A glutamate, flanked along its helix by alanine, tyrosine and valine, brings a negative charge to an otherwise greasy part of this site. The target is a bacterial VapC family toxin from a type II toxin-antitoxin system, and the binder is an 83-residue helical minibinder. Every structure and binding change here comes from computer prediction, with nothing measured at the bench.

Target sequence: MSAPSNPQGSVVIDANVLIAICSKKAGRHIKAEDRLKHYGQQGWHLYAPGVIVAETLYVLCGKYQNGLLTSSEHTTAIQTFQIYMGTINMAPSGDGALIKRAEEIRSGYGCSRSADSIYLALAEELLKSGPGELLTFDQDLQKQAAKNAPTVAIHLLT

Starting binder: MSDEELRFEILDAIDEALYHYYFKGASDEEAVEALLDALSEDPRAERYAEDAAEIIAENLEDERSRREFLRIFEEVKRRLARR

Computed backbone of the complex, before any changes:
């Protein structure tokens, strides 16, 4: 049998993808889960900067506090988050190694949405080792990437 | 959309705008614009947004954060009233 023709790569996961999966809102969770399954079938590795942990916990807590998740739904969301984090690799050299590049990217668009730049910086770093992309629901991240990190392919979920 | 579904969608939209504002560093103007976009399509939206804002304000335990949110929300209401 000949070698597969689908090269292994890496995908950086934006927090909004995990938030959608964990909160199961409006069918967005299905689209996210299907895409992650697609990466798994290709042998691609999932990555995220460590800030994804704080970001996801913050949003899930806010949704529970504001009545968008019941107590049991929040508990299930946290359990789901733990499961997915068990499959996601952190930045290979840590978030600290990304600071310089993240600041360069952010400086191209100002302080609004400054947290997005570390996701883009990680995606750029991973491209040095193979094919890759960044997975997000956020069209504004796609626009920032096109301008300030154009080598990063964005897979926009809709 | 049912009244209940719209109430949920409005609360969710405000919750998301606050996540972008407090965690992601969105500006005051970006927060106002996001809320205007979410509230502009249904005539019931402003009243449901007032109910949602009360829930959210009560749950913002930091007084500075609560005042900032209410100031943003008042600006949204002012812009909606001009339409």
């Amino acid at each position: 049998m000949s070698a597969p023709s689908n090269p292994q790569g890496s995908v950086v996961i934006d927090a909004n993808v995990l938030i959608a999966i964990c909160s199961k809102k409006a069918g967005r969770h299905i689209k996210a889960e299907d895409r992650l399954k697609h990466y798994g079938q290709q042998g691609w590795h999932l990555y995220a900067p460590g800030v994804i942990v704080a970001e996801t916990l913050y949003v899930l807590c806010g949704k529970y506090q504001n009545g968008l998740l019941t107590s049991s739904e929040h508990t299930t969301a946290i359990q789901t988050f733990q499961i997915y984090m068990g499959t996601i690799n952190m930045a290979p050299s840590g978030d600290g190694a990304l600071i310089k590049r993240a600041e360069e990217i952010r400086s191209g668009y100002g302080c609004s949405r400054s947290a997005d730049s570390i996701y883009l910086a990680l995606a750029e770093e991973l491209l040095k080792s193979g094919p890759g992309e960044l997975l997000t629901f956020d069209q504004d991240l796609q626009k920032q990437a096109a301008k300030n990190a154009p080598t990063v392919a964005i897979h926009l979920l809709t | 959309m049912s009244d209940e579904e719209l109430r949920f969608e409005i609360l969710d939209a405000i919750d998301e705008a606050l996540y972008h504002y407090y965690f992601k560093g969105a500006s005051d103007e970006e927060a106002v614009e996001a809320l205007l976009d979410a509230l502009s399509e249904d005539p019931r939206a402003e009243r449901y947004a007032e109910d949602a804002a009360e829930i959210i304000a009560e749950n913002l335990e930091d007084e500075r954060s609560r005042r900032e949110f209410l100031r943003i929300f008042e600006e949204v209401k002012r812009r909606l009233a001009r339409r």

## Round 1: Tyr19

The first swap is alanine in place of the binder's Tyr19, a first-helix residue that lies against the target's Ile19, Glu55, Tyr58 and Val59 and hydrogen-bonds to Glu55. The variant is predicted to stick less well than the starting design, which remains the current lead. No reliable docking emerges, probably because a methyl group replaces neither the ring's surface nor its hydroxyl.

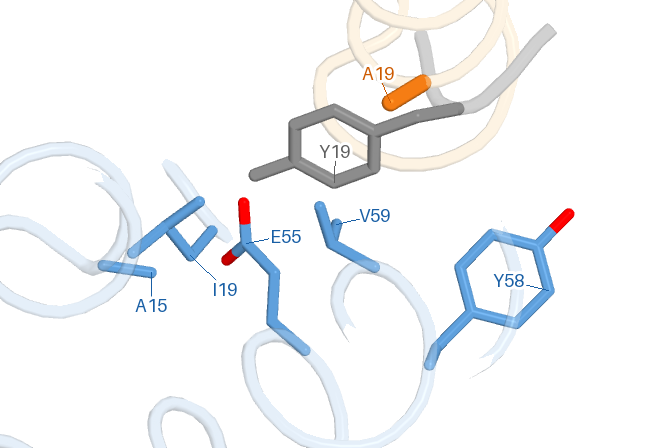
Alanine in place of Tyr19, near the target's Ile19, Glu55, Tyr58 and Val59, with the old side chain gray, the new one orange and target residues blue. Each close-up shows one of several predicted models, with close polar atoms joined by dashes; some don't hold up in repeat predictions, and the text doesn't count them.

## Round 2: Asn59

Next comes leucine in place of Asn59, which hydrogen-bonds from the binder's third helix to the target's Gln65 and Asn66. This makes predicted binding much weaker. The binder's placement becomes uncertain. Leucine is similar in size but has no amide, so the lost side-chain hydrogen bonds are the likely cause.

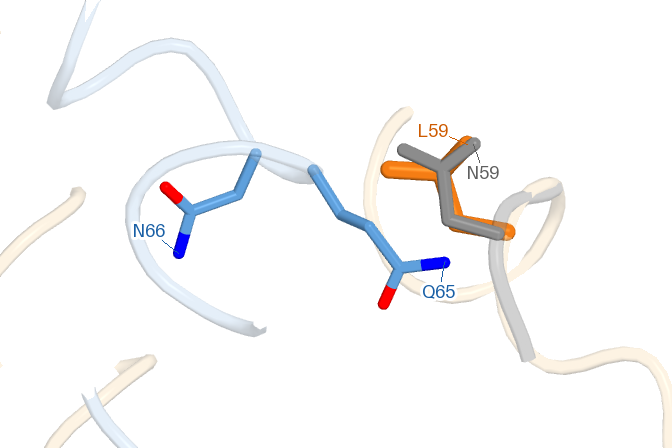
Leucine in place of Asn59, beside the target's Gln65 and Asn66.

## Round 3: Gly25

This round puts proline in place of Gly25, a binder loop residue that only brushes the target's Cys111, Ser112 and Arg113. Introducing it sharply decreases computed affinity. There is no dependable complex to inspect, but proline restricts the backbone and lacks an amide hydrogen, either of which could disturb a loop so close to the target.

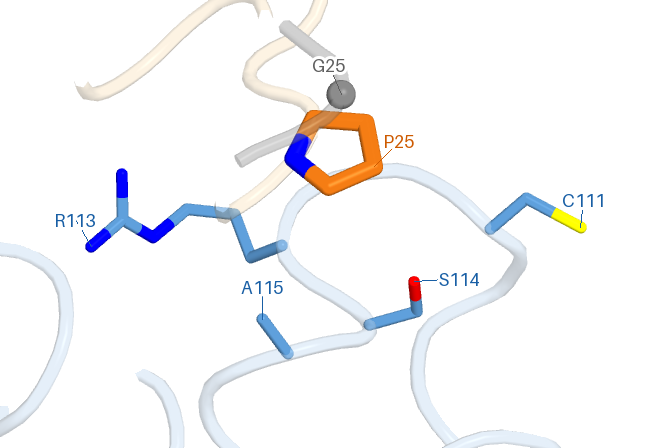
Proline in place of Gly25, near the target's Cys111, Arg113 and Ser114.

## Round 4: Glu9, Leu11 and Asp12

The binder gets leucine in place of Glu9, serine in place of Leu11 and asparagine in place of Asp12. Glu9 has no lasting contact, Leu11 and Asp12 rest against the target's Leu68, and Asp12 forms salt bridges to its Lys25 and Lys63. Modelled binding trails the current lead by a wide margin. The docking is unresolved. Losing both a greasy contact and a charge could explain it, though the swaps cannot be separated.

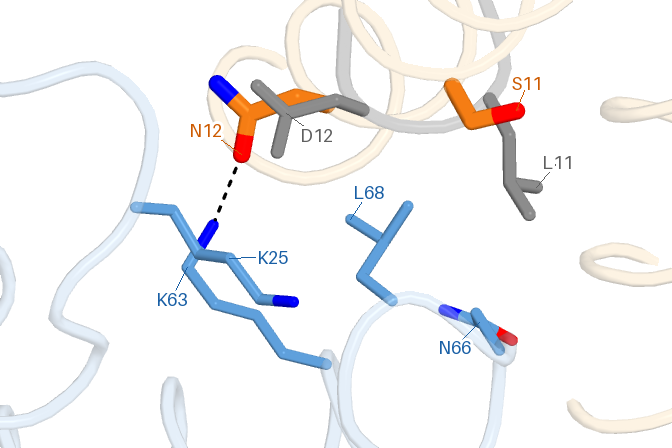
Asparagine in place of Asp12 and serine in place of Leu11, near the target's Lys25, Lys63 and Leu68.

## Round 5: His20

Now try tyrosine in place of the binder's His20, which hydrogen-bonds to the target's Arg113. Relative to the current lead, predicted binding improves, and this variant takes over. Tyr20 lies against the target's Arg113 and Asp138 and hydrogen-bonds to its Asn16. The longer side chain seems to cover more surface while reaching a new polar partner. An unfavorable approach between binder Lys24 and target Arg113 also disappears.

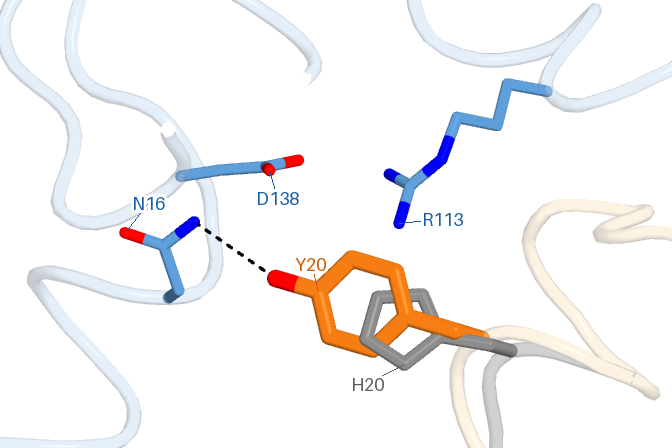
Tyrosine in place of His20, among the target's Asn16, Arg113 and Asp138.

## Round 6: Tyr20

Phenylalanine in place of Tyr20 removes just the hydroxyl from the residue touching the target's Asn16, Arg113 and Asp138. Expected affinity falls, so tyrosine stays. The ring still meets Arg113 and Asp138, but the hydrogen bond to Asn16 is gone, which suggests that bond contributes.

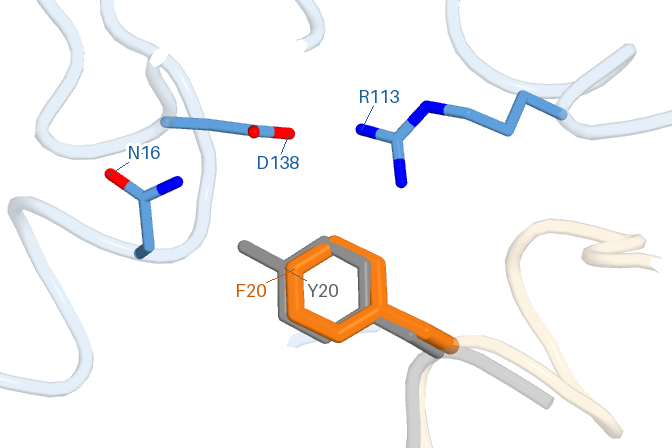
Phenylalanine in place of Tyr20, among the target's Asn16, Arg113 and Asp138.

## Round 7: Leu11, Phe23 and Ile56

Here the binder has tyrosine in place of Leu11, tryptophan in place of Phe23 and alanine in place of Ile56. On the target, Leu11 touches Leu68, Phe23 nestles against Val51, Ala54, Glu55 and Tyr58, and Ile56 grazes Asn66. This binder is predicted to hold on less well than the current lead.

Tyr11 and Ala56 keep their predecessors' contacts. Trp23 gains a hydrogen bond to Glu55 but leaves Val51, and binder Ile55 loses touch with Asn66. Altered fit may outweigh the new bond, but no single swap can be blamed.

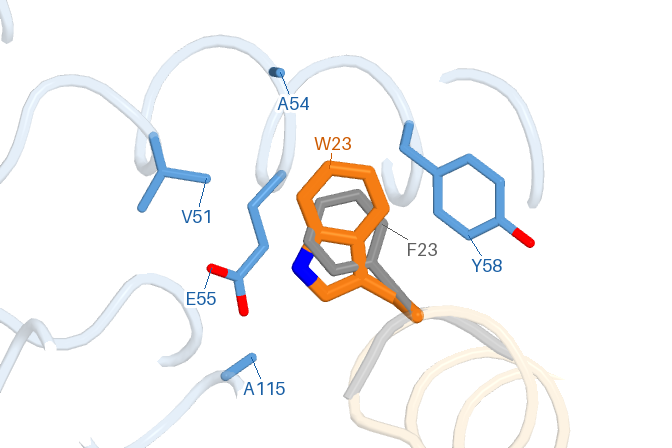
Tryptophan in place of Phe23, against the target's Val51, Ala54, Glu55 and Tyr58.

## Round 8: Leu11, Lys24 and Ile56

The swaps are valine in place of Leu11, arginine in place of Lys24 and valine in place of Ile56. Leu11 meets the target's Leu68 and Ile56 skims its Asn66. Lys24 forms salt bridges to the target's Asp14, Glu55 and Asp116, plus backbone hydrogen bonds to Arg113 and Ser114. Together, the swaps make computed binding weaker.

Arg24 keeps the salt bridges and reaches the target's Tyr119, but loses the backbone bonds and sits near the like-charged Arg113. Val11 adds contact with Asn66, while Val56 changes little. Arginine may fit awkwardly, though it is not tested alone.

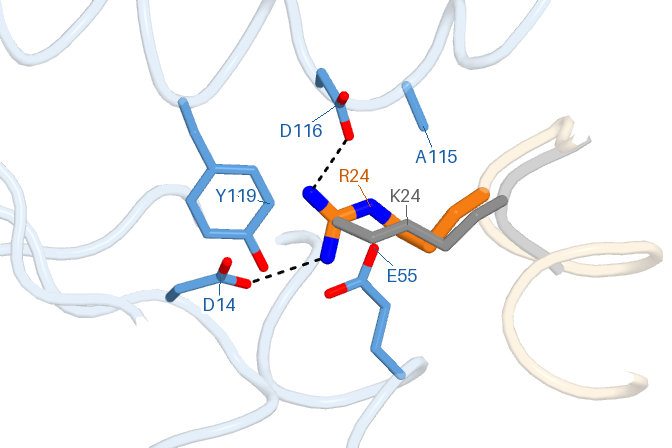
Arginine in place of Lys24, near the target's Asp14, Glu55, Asp116 and Tyr119.

## Round 9: Phe8, Tyr19 and Glu61

This variant carries aspartate in place of Phe8, phenylalanine in place of Tyr19 and arginine in place of Glu61. On the target, Phe8 covers Leu68, Tyr19 meets Ile19 and Val59 and hydrogen-bonds to Glu55, and Glu61 lightly touches Gln65. The combination greatly decreases predicted affinity.

Asp8 hardly reaches Leu68, Phe19 loses Ile19 and the Glu55 hydrogen bond while meeting Tyr58, and Arg61 finds no consistent partner. The losses at binder positions 8 and 19 are both plausible causes.

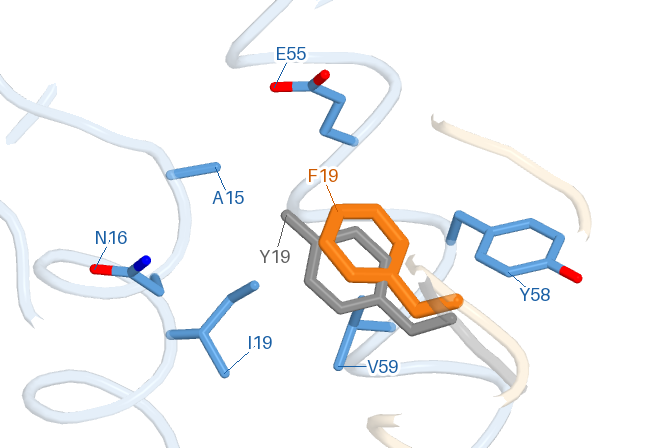
Phenylalanine in place of Tyr19, near the target's Ile19, Glu55, Tyr58 and Val59.

## Round 10: Lys24

Glutamate in place of the binder's Lys24 reverses the charge paired with the target's Asp14, Glu55 and Asp116. Modelled binding falls far behind that of the current lead. No trustworthy arrangement is found, probably because the acidic cluster repels the new carboxylate.

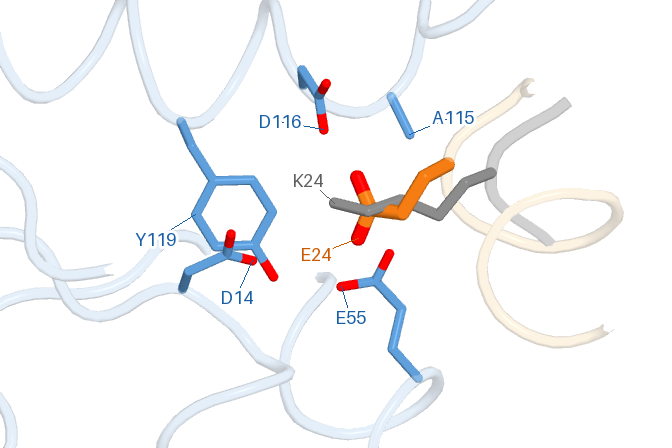
Glutamate in place of Lys24, facing the target's Asp14, Glu55 and Asp116.

## Round 11: Asp12

Asparagine in place of Asp12 returns, this time alone. The binder's aspartate pairs with the target's Lys25 and Lys63 and touches Leu68. Against the current lead, predicted binding deteriorates. Asn12 keeps Leu68 and hydrogen-bonds to Lys63, but the salt bridges vanish. Since the shape hardly changes, charge is probably what counts.

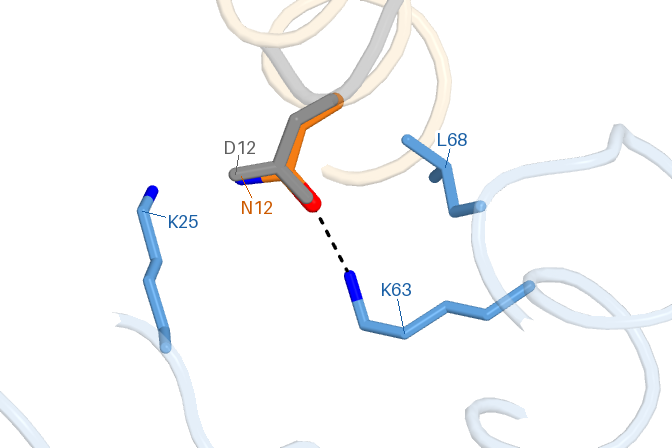
Asparagine in place of Asp12, beside the target's Lys25, Lys63 and Leu68.

## Round 12: Tyr19, Glu30 and Glu61

The binder takes valine in place of Tyr19, aspartate in place of Glu30 and arginine in place of Glu61. Tyr19 engages the target's Ile19, Glu55 and Val59, second-helix Glu30 hydrogen-bonds to its Ser112, and Glu61 grazes its Gln65. Expected affinity drops steeply. The model cannot place this binder with any certainty. Losing the tyrosine would fit round 1, although the other swaps may contribute.

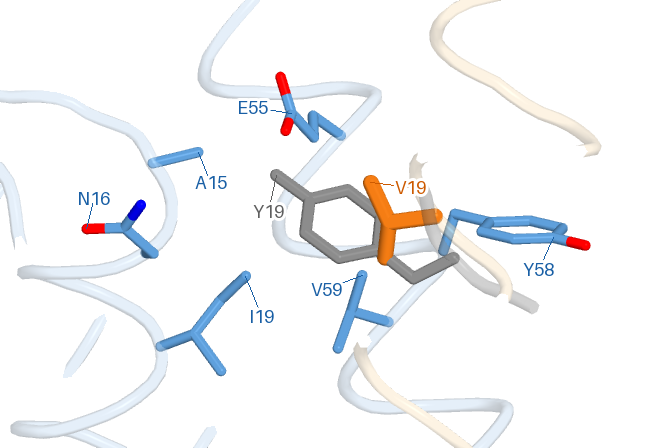
Valine in place of Tyr19, near the target's Ile19, Glu55, Tyr58 and Val59.

## Round 13: Tyr22

The swap is phenylalanine in place of the binder's Tyr22, which makes only glancing contact with the target's Tyr58. The variant is predicted to stick better and becomes the current lead, keeping Tyr20. Phe22 touches Tyr58 just as lightly, so the contacts do not explain the gain.

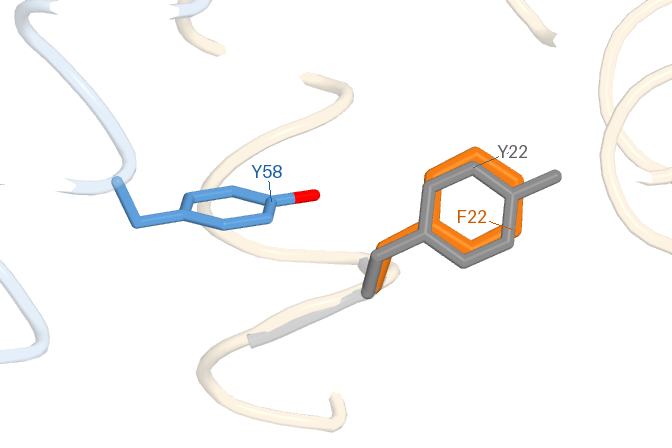
Phenylalanine in place of Tyr22, next to the target's Tyr58.

## Round 14: Phe8, Asp15 and Ile55

This round brings tyrosine in place of Phe8, threonine in place of Asp15 and histidine in place of Ile55. Phe8 and Asp15 touch the target's Leu68, Asp15 also pairs with its Lys63 and hydrogen-bonds to its Asn66, and Ile55 leans on Asn66. The swaps make computed binding stronger, and all three join the current lead.

Tyr8 and His55 keep the old contacts and add hydrogen bonds to the backbone of Leu68 and Asn66, respectively. Thr15 retains the Asn66 bond and fits against Gly62, Lys63 and Leu68. It gives up the Lys63 salt bridge, but binder Glu16 now makes one. Elsewhere, binder Lys24 loses the target's Asp14, and binder Phe23 its Val51. The new backbone bonds plausibly help, though credit belongs to the set.

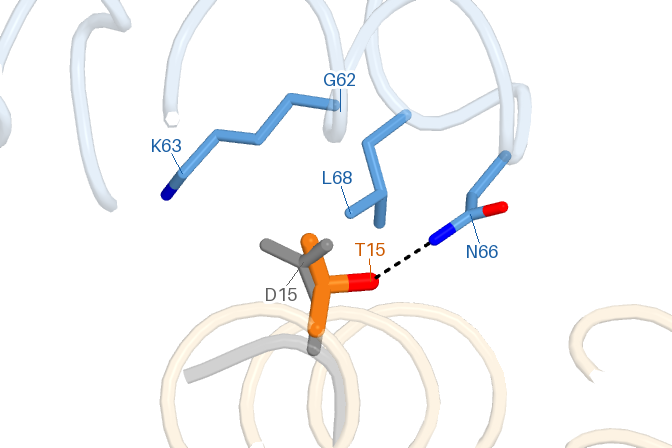
Threonine in place of Asp15, among the target's Gly62, Lys63, Asn66 and Leu68.

## Round 15: Glu16, Tyr20 and His55

The binder receives leucine in place of Glu16, phenylalanine in place of Tyr20 and asparagine in place of His55. On the target, Glu16 pairs with Lys25 and Lys63, Tyr20 touches Arg113 and hydrogen-bonds to Asn16, and His55 bonds to the backbone of Asn66. Introducing these swaps decreases predicted affinity by a large margin.

Leu16 only brushes Val59, Phe20 keeps just Arg113, and Asn55 scarcely reaches Asn66. Binder Tyr8 also loses its hydrogen bond. These polar losses probably add up, and round 6 already counts against Phe20.

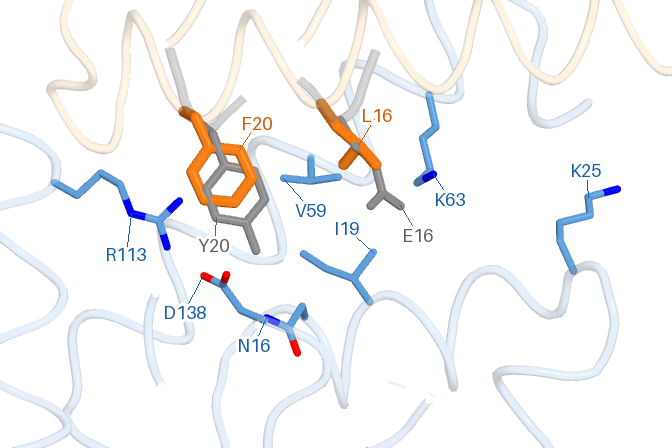
Leucine in place of Glu16 and phenylalanine in place of Tyr20, near the target's Asn16, Lys25, Lys63 and Arg113.

## The resulting design

The best design overall comes from round 14 and carries Tyr8, Thr15, Tyr20, Phe22 and His55. Its interface is modelled with confidence, and its predicted binding is far better than at the start.

Final binder: MSDEELRYEILDAITEALYYYFFKGASDEEAVEALLDALSEDPRAERYAEDAAEHIAENLEDERSRREFLRIFEEVKRRLARR

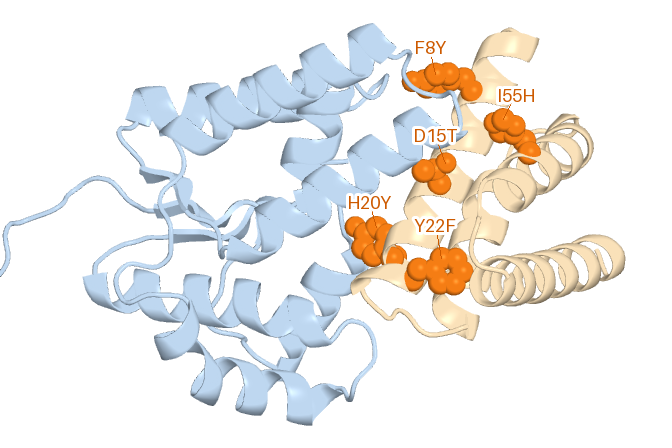
The whole final complex, with the target pale blue, the binder pale orange and side chains that differ from the start as orange spheres.

## What the target wants

The predictions favor a first helix that combines aromatic surface with well-placed polar groups. Binder Tyr19 and Phe23 cover the patch around the target's Glu55 and Tyr58, with Tyr19 bonding to Glu55, while Tyr20 offers a hydroxyl to the target's Asn16. Charges should be complementary: lysine at binder position 24 for the target's Glu55 and Asp116, and acids at 12 and probably 16 for its Lys25 and Lys63.

Along the target's Gln65 to Leu68 stretch, the models favor Asn59 in the binder, with Tyr8, Thr15 and His55 supported as a group and Leu11 lying against Leu68. Phenylalanine is preferred to tyrosine at binder position 22, for unclear reasons.

On the same predicted evidence, avoid shrinking Tyr19, removing the hydroxyl of Tyr20, neutralizing Asp12, or placing an acid at 24, proline at 25 or leucine at 59.